The target was the tetratricopeptide TPR_2 repeat protein from Pseudanabaena sp. ABRG5-3.

Target sequence: MYFYLNPQPSYALPQQSPTLISSLDAAALYARGVQKQRKGDFKGAIADYTASIRLNPKNADAYFNRGFVNRIRELGGNL

Starting nanobody, numbered sequentially along the chain: EVQLVESGGGLVQPGGSLRLSCTASGMISGNPVMGWYRQAPGNQRELAATIVNEDVTIYADSVKGRFTISRDKNTVYLQMNSLKPEDTAVYYCHLFMRGPRYTFRDYWGQGTQVTVSS

Folding the sequences together gives this model.
Amino acid sequence: MYFYLNPQPSYALPQQSPTLISSLDAAALYARGVQKQRKGDFKGAIADYTASIRLNPKNADAYFNRGFVNRIRELGGNL
Amino acid sequence: EVQLVESGGGLVQPGGSLRLSCTASGMISGNPVMGWYRQAPGNQRELAATIVNEDVTIYADSVKGRFTISRDKNTVYLQMNSLKPEDTAVYYCHLFMRGPRYTFRDYWGQGTQVTVSS
Repeated sequence: MYFYLNPQPSYALPQQSPTLISSLDAAALYARGVQKQRKGDFKGAIADYTASIRLNPKNADAYFNRGFVNRIRELGGNL
Repeated sequence: EVQLVESGGGLVQPGGSLRLSCTASGMISGNPVMGWYRQAPGNQRELAATIVNEDVTIYADSVKGRFTISRDKNTVYLQMNSLKPEDTAVYYCHLFMRGPRYTFRDYWGQGTQVTVSS
């Protein structure tokens, strides 16, 4: 029997595992950071990459992109 | 080790054009990001343009519509049109690439002077 966070008498839905939920959240945060980087929102991109890394510390692209955006900020400030 | 060789700077009248080029050579790994930063006297070095991949370019607001960055393999170009005196600066080629484990490396050219003066 699948269990809800708020018990309701509706059709039961599978509960996602904490690891799967964390990985999906990490991927969504990473993708949002990439969008912000493309738009020039470097502060927002760094925040999203940092949050993504906290949930999935094995995404090398998140570290690389964050490093790059930090370089832009260090040299030119927030553009 | 990576070397960056820049060319194309010079003196030009307002409204003129220049094309900068920069070729990277040596031990280049992954898909590096290449770009151009500039520094006017008395100012901090700032981004002018960068090309992350074939589909992703980033421009400073002050150069949008006038500068175009492009790349062919390990050579990056900056086409600078409608130049203004405010564009006067030393232009530095920049390469940013992956290093070992979750690290990265920067490389910088020696810079090429662009002077826009009537």

Every structure and every effect of a sequence change described here was computed rather than measured.

The first variant made the change N31S in the binder's CDR1, where N31 had no consistent contact with the target. Predicted affinity held steady. S31 only grazed the target's F64, so the two small polar side chains seemed interchangeable. The starting design remained the baseline.

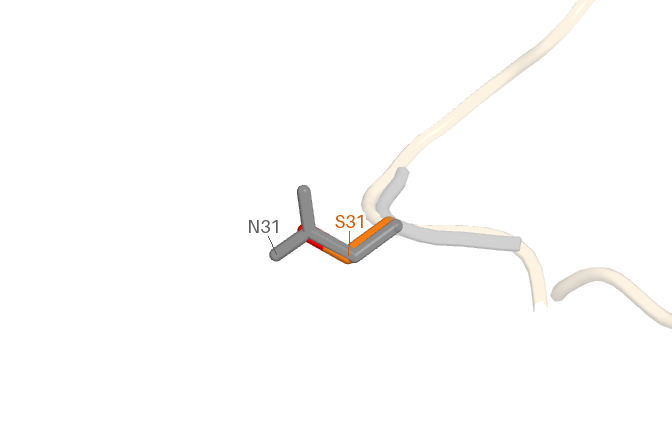
N31S is shown with the old side chain gray and the new one orange; target residues, blue in the close-ups, are too distant to be drawn here. In every panel, a dashed line is a polar contact in that particular model; a bond that most other predictions lack is treated as absent in the text.

D106Q removed the charge from a CDR3 residue that lay against the target's R71 and formed a salt bridge with it. Introducing it lowered the predicted affinity. Q106 still touched R71 and hydrogen-bonded to it, but a neutral amide was probably a poor substitute for a carboxylate beside arginine. The change was dropped.

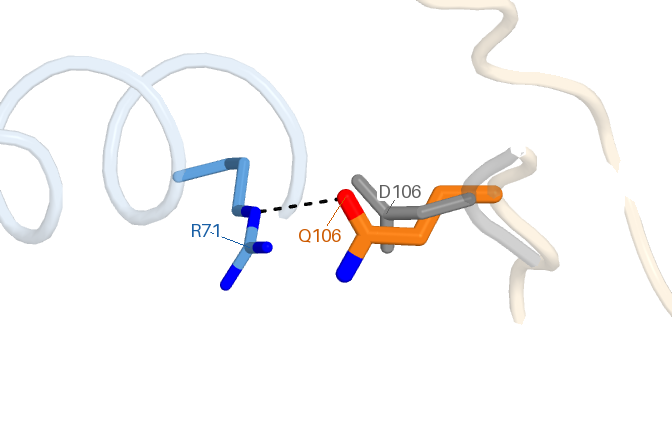
D106Q is shown with the target's R71.

The binder was next altered by V52W, enlarging a CDR2 residue that rested on the target's F68. Its modelled grip stayed about as it was. W52 reached the target's V34 and N65 instead, while the binder's F96 picked up the target's R71. The new contacts may simply have offset the lost one, and V52 stayed.

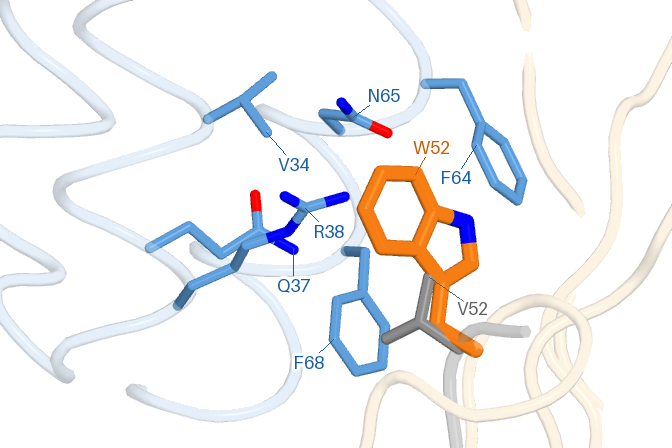
V52W is shown with the target's V34, Q37, R38, F64, N65 and F68.

F96L replaced a CDR3 ring that sat against the target's F64, G67 and F68. Predicted binding worsened. L96 kept both phenylalanines but missed G67, and the binder's I58 lost the target's F42. Glycine leaves a shallow hollow on a helix, which a broad ring probably covered better than leucine could. F96 was retained.

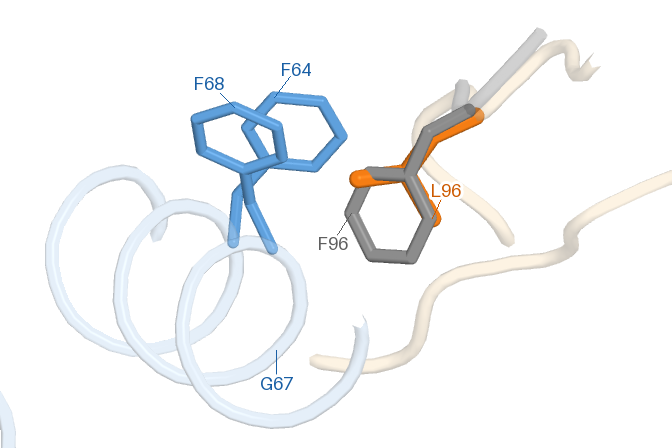
F96L is shown with the target's F64, G67 and F68.

D106L put a hydrocarbon side chain in place of the aspartate paired with the target's R71. On this prediction, binding would be much weaker, and the change was discarded. The binder could not be placed reliably, so its contacts were unknown, though leucine can offer arginine neither an opposite charge nor a side-chain hydrogen bond.

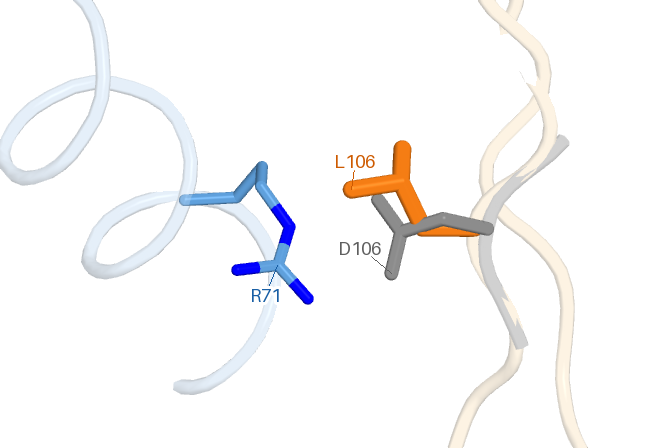
D106L is shown with the target's R71, with the variant laid onto the earlier design's pose.

D106A cut the same salt-bridging residue back to a methyl group. This variant was predicted to be less able to bind and was set aside. Its placement was also uncertain. Since alanine is too small to crowd its neighbors, the missing carboxylate was the likelier cause.

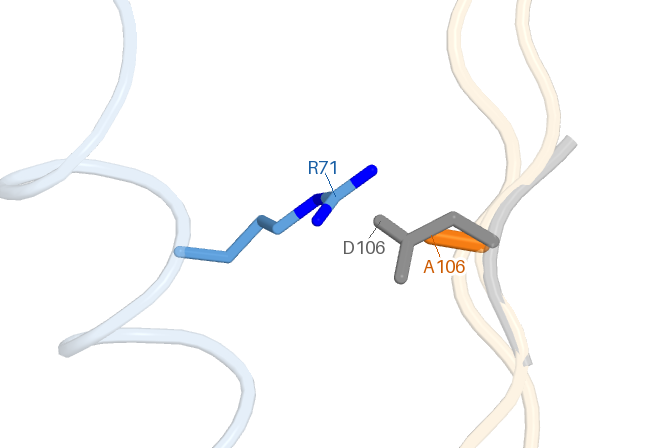
D106A is shown with the target's R71.

F104L changed another CDR3 ring that lay over the target's G67. Computed affinity was essentially unchanged. L104 settled against the target's F64 and F68; elsewhere, the binder's F96 gained R71 and its I58 lost F42. This position apparently could use a nonaromatic hydrophobic side chain, but the baseline kept F104.

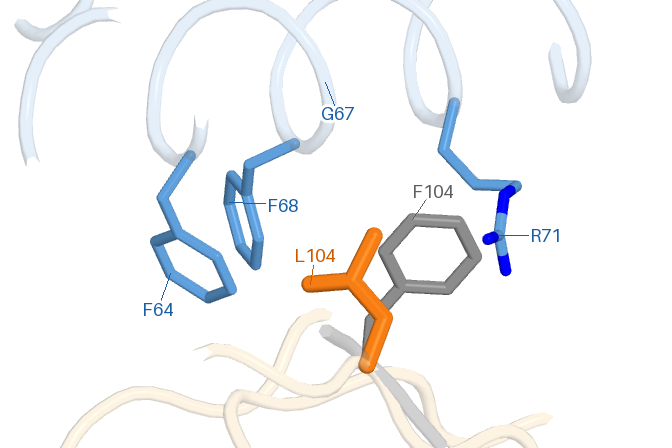
F104L is shown with the target's F64, G67, F68 and R71, with the old binder laid onto the new pose.

R98N shortened a CDR3 residue that formed a salt bridge with the target's D61 and leaned on its F64. Introducing it left predicted affinity about the same. N98 kept F64 but lost the bridge, and the binder shifted. Its L47 gained the target's G76 and its V52 gained F42 and I72, while its V33 and F96 left F64 and its T50 left F68. Gains and losses perhaps balanced, and the change was not adopted.

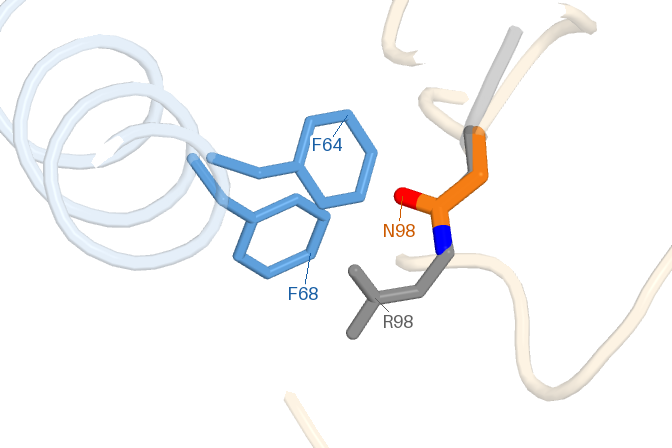
R98N is shown with the target's F64 and F68, with the old binder laid onto the new pose.

F96I placed a beta-branched side chain where the ring had met the target's F64, G67 and F68. The modelled grip loosened, and no dependable binding arrangement emerged. Together with the leucine result, this suggested that hydrophobicity alone could not replace phenylalanine's size and flat shape. The baseline was unchanged.

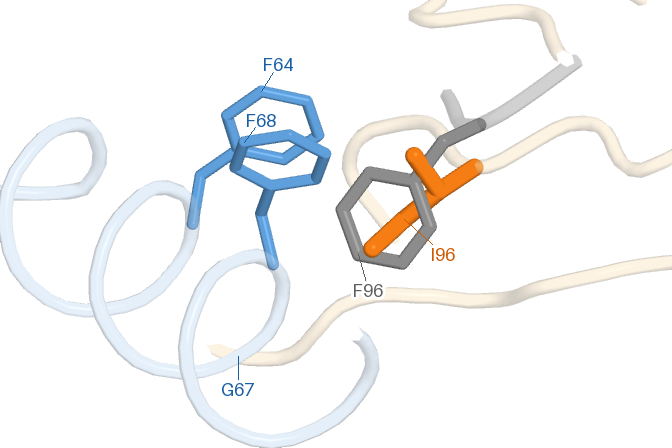
F96I is shown with the target's F64, G67 and F68.

M97L changed a CDR3 residue that only brushed the target's F64. Predicted binding held. L97 made the same faint contact, consistent with a position contributing little directly to the interface. M97 was left in place.

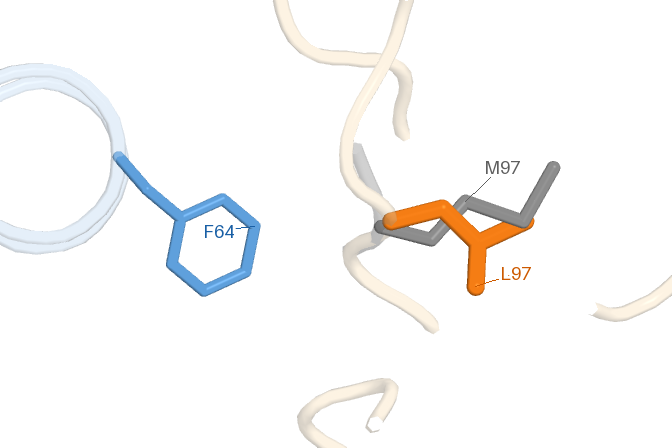
M97L is shown with the target's F64.

H94Y altered the base of CDR3, where histidine was just within reach of the target's R71. On this prediction, binding would be stronger. Y94 lay against the target's L75, which the binder's framework residues Y37 and W108 had already been touching. The binder's F96 also gained R71, and its F104 gained F64. The larger ring probably filled out the packing around L75, and this variant became the baseline.

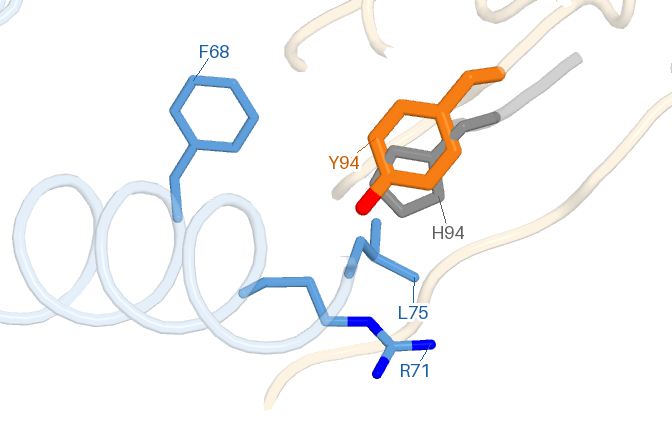
H94Y is shown with the target's F68, R71 and L75.

On that new baseline, V33L lengthened a CDR1 residue nestled against the target's F64 and F68. The variant was predicted to be far less able to bind. The binder moved, L33 retained only a glancing contact with F68, and the binder's W108 lost the target's L75. The site probably had little room for a larger side chain, so V33 stayed.

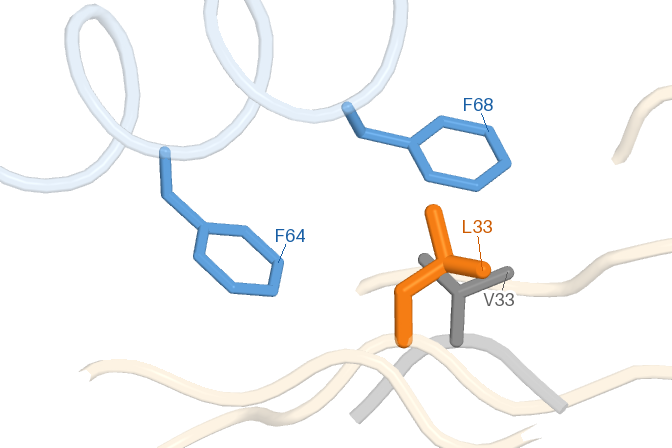
V33L is shown with the target's F64 and F68.

D106E lengthened the acidic partner of the target's R71 while preserving its charge. Predicted affinity declined. E106 still formed the salt bridge and packed against the target's F3 and R71, but the binder's Y94 lost L75. Charge alone therefore seemed insufficient: aspartate's shorter reach may have allowed the bridge and the nearby packing to coexist. D106 was kept.

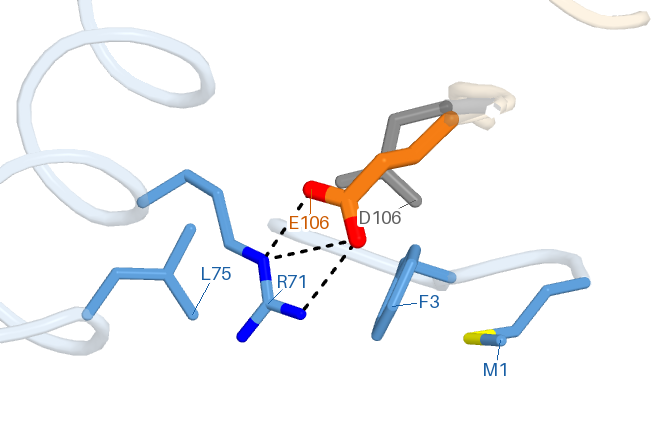
D106E is shown with the target's M1, F3, R71 and L75, with the old binder laid onto the new pose.

V33I added a single carbon to the valine touching the target's F64 and F68. Introducing it reduced the expected affinity, and it was not carried forward. I33 touched the same residues, so the contacts did not explain the loss, although a tight size limit would fit both this result and that of leucine.

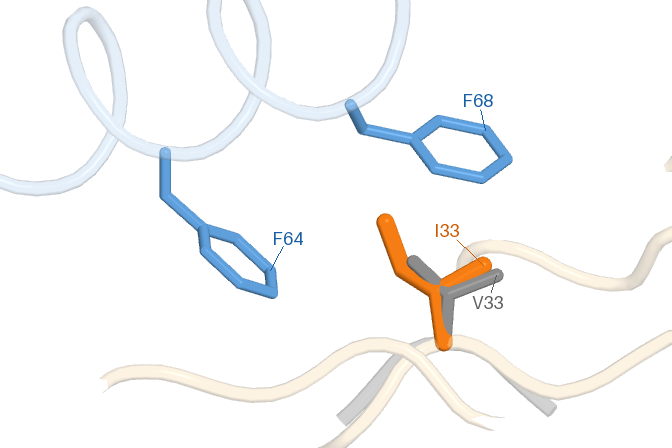
V33I is shown with the target's F64 and F68.

R98N was then tried with Y94 present. In this baseline, R98 hydrogen-bonded to the backbone of the target's A60, besides bridging to its D61 and touching its F64. The predicted grip loosened. N98 touched F64 and F68 but lost both polar interactions, and the binder shifted again. Its V33 and F96 left F64 and its T50 left F68, despite new contacts from its V33, Y37 and L47 to the target's I72, L75 backbone and G76, respectively. The cost of this change apparently depended on the surrounding sequence, and R98 was retained.

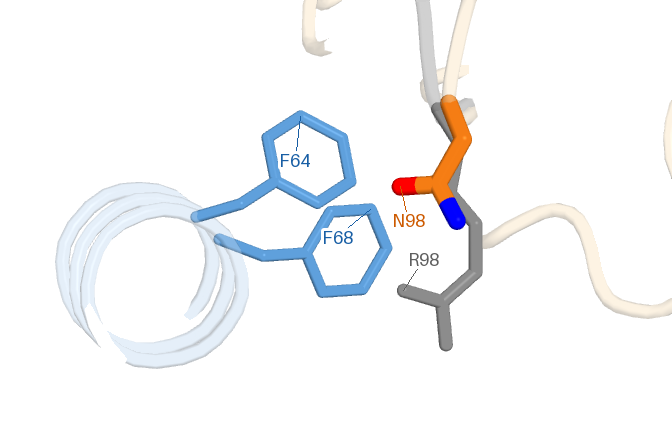
R98N is shown with the target's F64 and F68, with the old binder laid onto the new pose.

Y102F removed the hydroxyl from a CDR3 tyrosine resting on the target's Y63. Computed binding held. F102 had no lasting contact with the target, suggesting that the packing against Y63 had been worth little. The baseline stayed as it was.

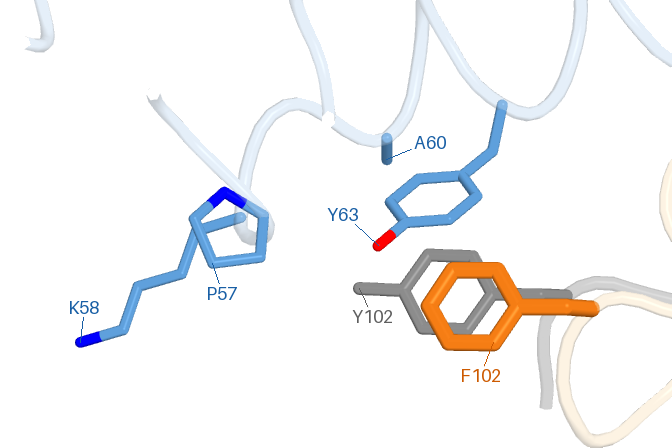
Y102F is shown with the target's P57, K58, A60 and Y63.

Y102R exchanged that tyrosine, still resting on the target's Y63, for a flexible, positively charged residue. On this prediction, binding would be stronger. R102 itself made no consistent target contact, but the binder's I58 and D61 both gained the target's L79. The benefit may have been indirect, and the contacts did not reveal how it arose. Y102R joined H94Y in the baseline.

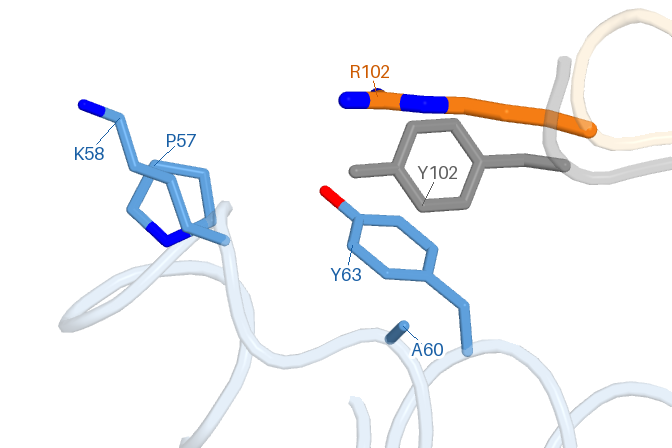
Y102R is shown with the target's P57, K58, A60 and Y63.

F96A removed the ring that now spanned the target's F64, G67, F68 and R71. The variant was predicted to bind far less well and could not be positioned with confidence. A methyl group presumably left the middle of the interface unfilled, in keeping with the smaller losses for leucine and isoleucine. F96 remained.

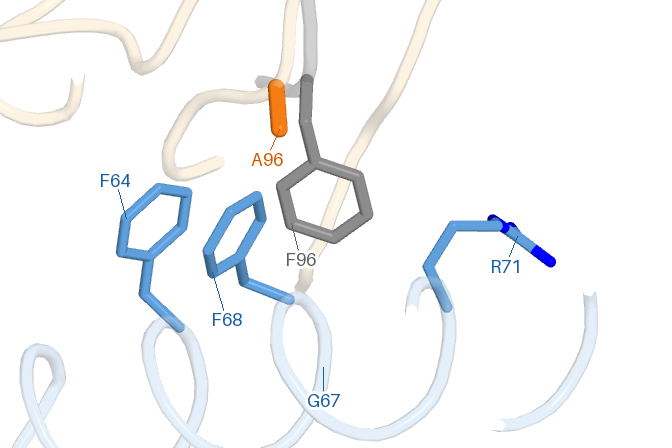
F96A is shown with the target's F64, G67, F68 and R71.

N31G removed a CDR1 side chain that, in this baseline, just skimmed the target's F64. Predicted affinity fell sharply, and the change was rejected. The binder took up a different pose, with G31 only grazing the target's F68. So faint an original contact hardly explained the loss. Because serine had been tolerated earlier, glycine's extra backbone freedom may have unsettled the loop.

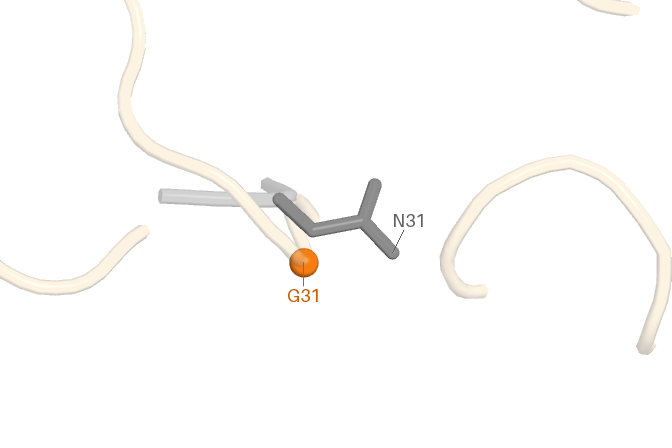
N31G is shown with the old binder laid onto the new pose, with no target residue near enough to be drawn.

The best design overall carried H94Y and Y102R. It was predicted to bind far better than the starting nanobody, with moderate confidence in its modelled interface.

Final sequence: EVQLVESGGGLVQPGGSLRLSCTASGMISGNPVMGWYRQAPGNQRELAATIVNEDVTIYADSVKGRFTISRDKNTVYLQMNSLKPEDTAVYYCYLFMRGPRRTFRDYWGQGTQVTVSS

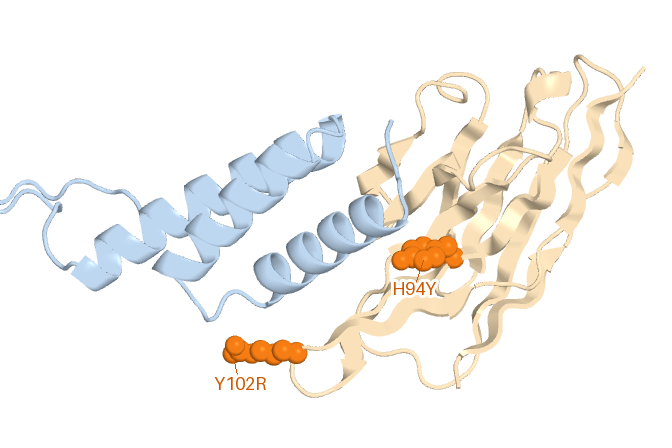
The final complex is shown with the target pale blue, the binder pale orange and the side chains changed by H94Y and Y102R as orange spheres.

The predictions favored a binder that closely covered the target's helical patch of F64, G67, F68 and L75 while pairing a charge with R71. On the binder, that meant a broad aromatic ring at 96, a compact valine at 33 and a short acidic aspartate at 106. Tyrosine at 94 joined Y37 and W108 around the target's L75. Arginine was the safer choice at 98, and was favored at 102 despite making no steady contact there. Positions 52, 97 and 104 tolerated the hydrophobic replacements tried, without gain.

The changes to avoid, on these predictions, were aliphatic residues at 96, larger ones at 33, neutral or longer ones at 106, asparagine at 98 alongside Y94, and glycine at 31.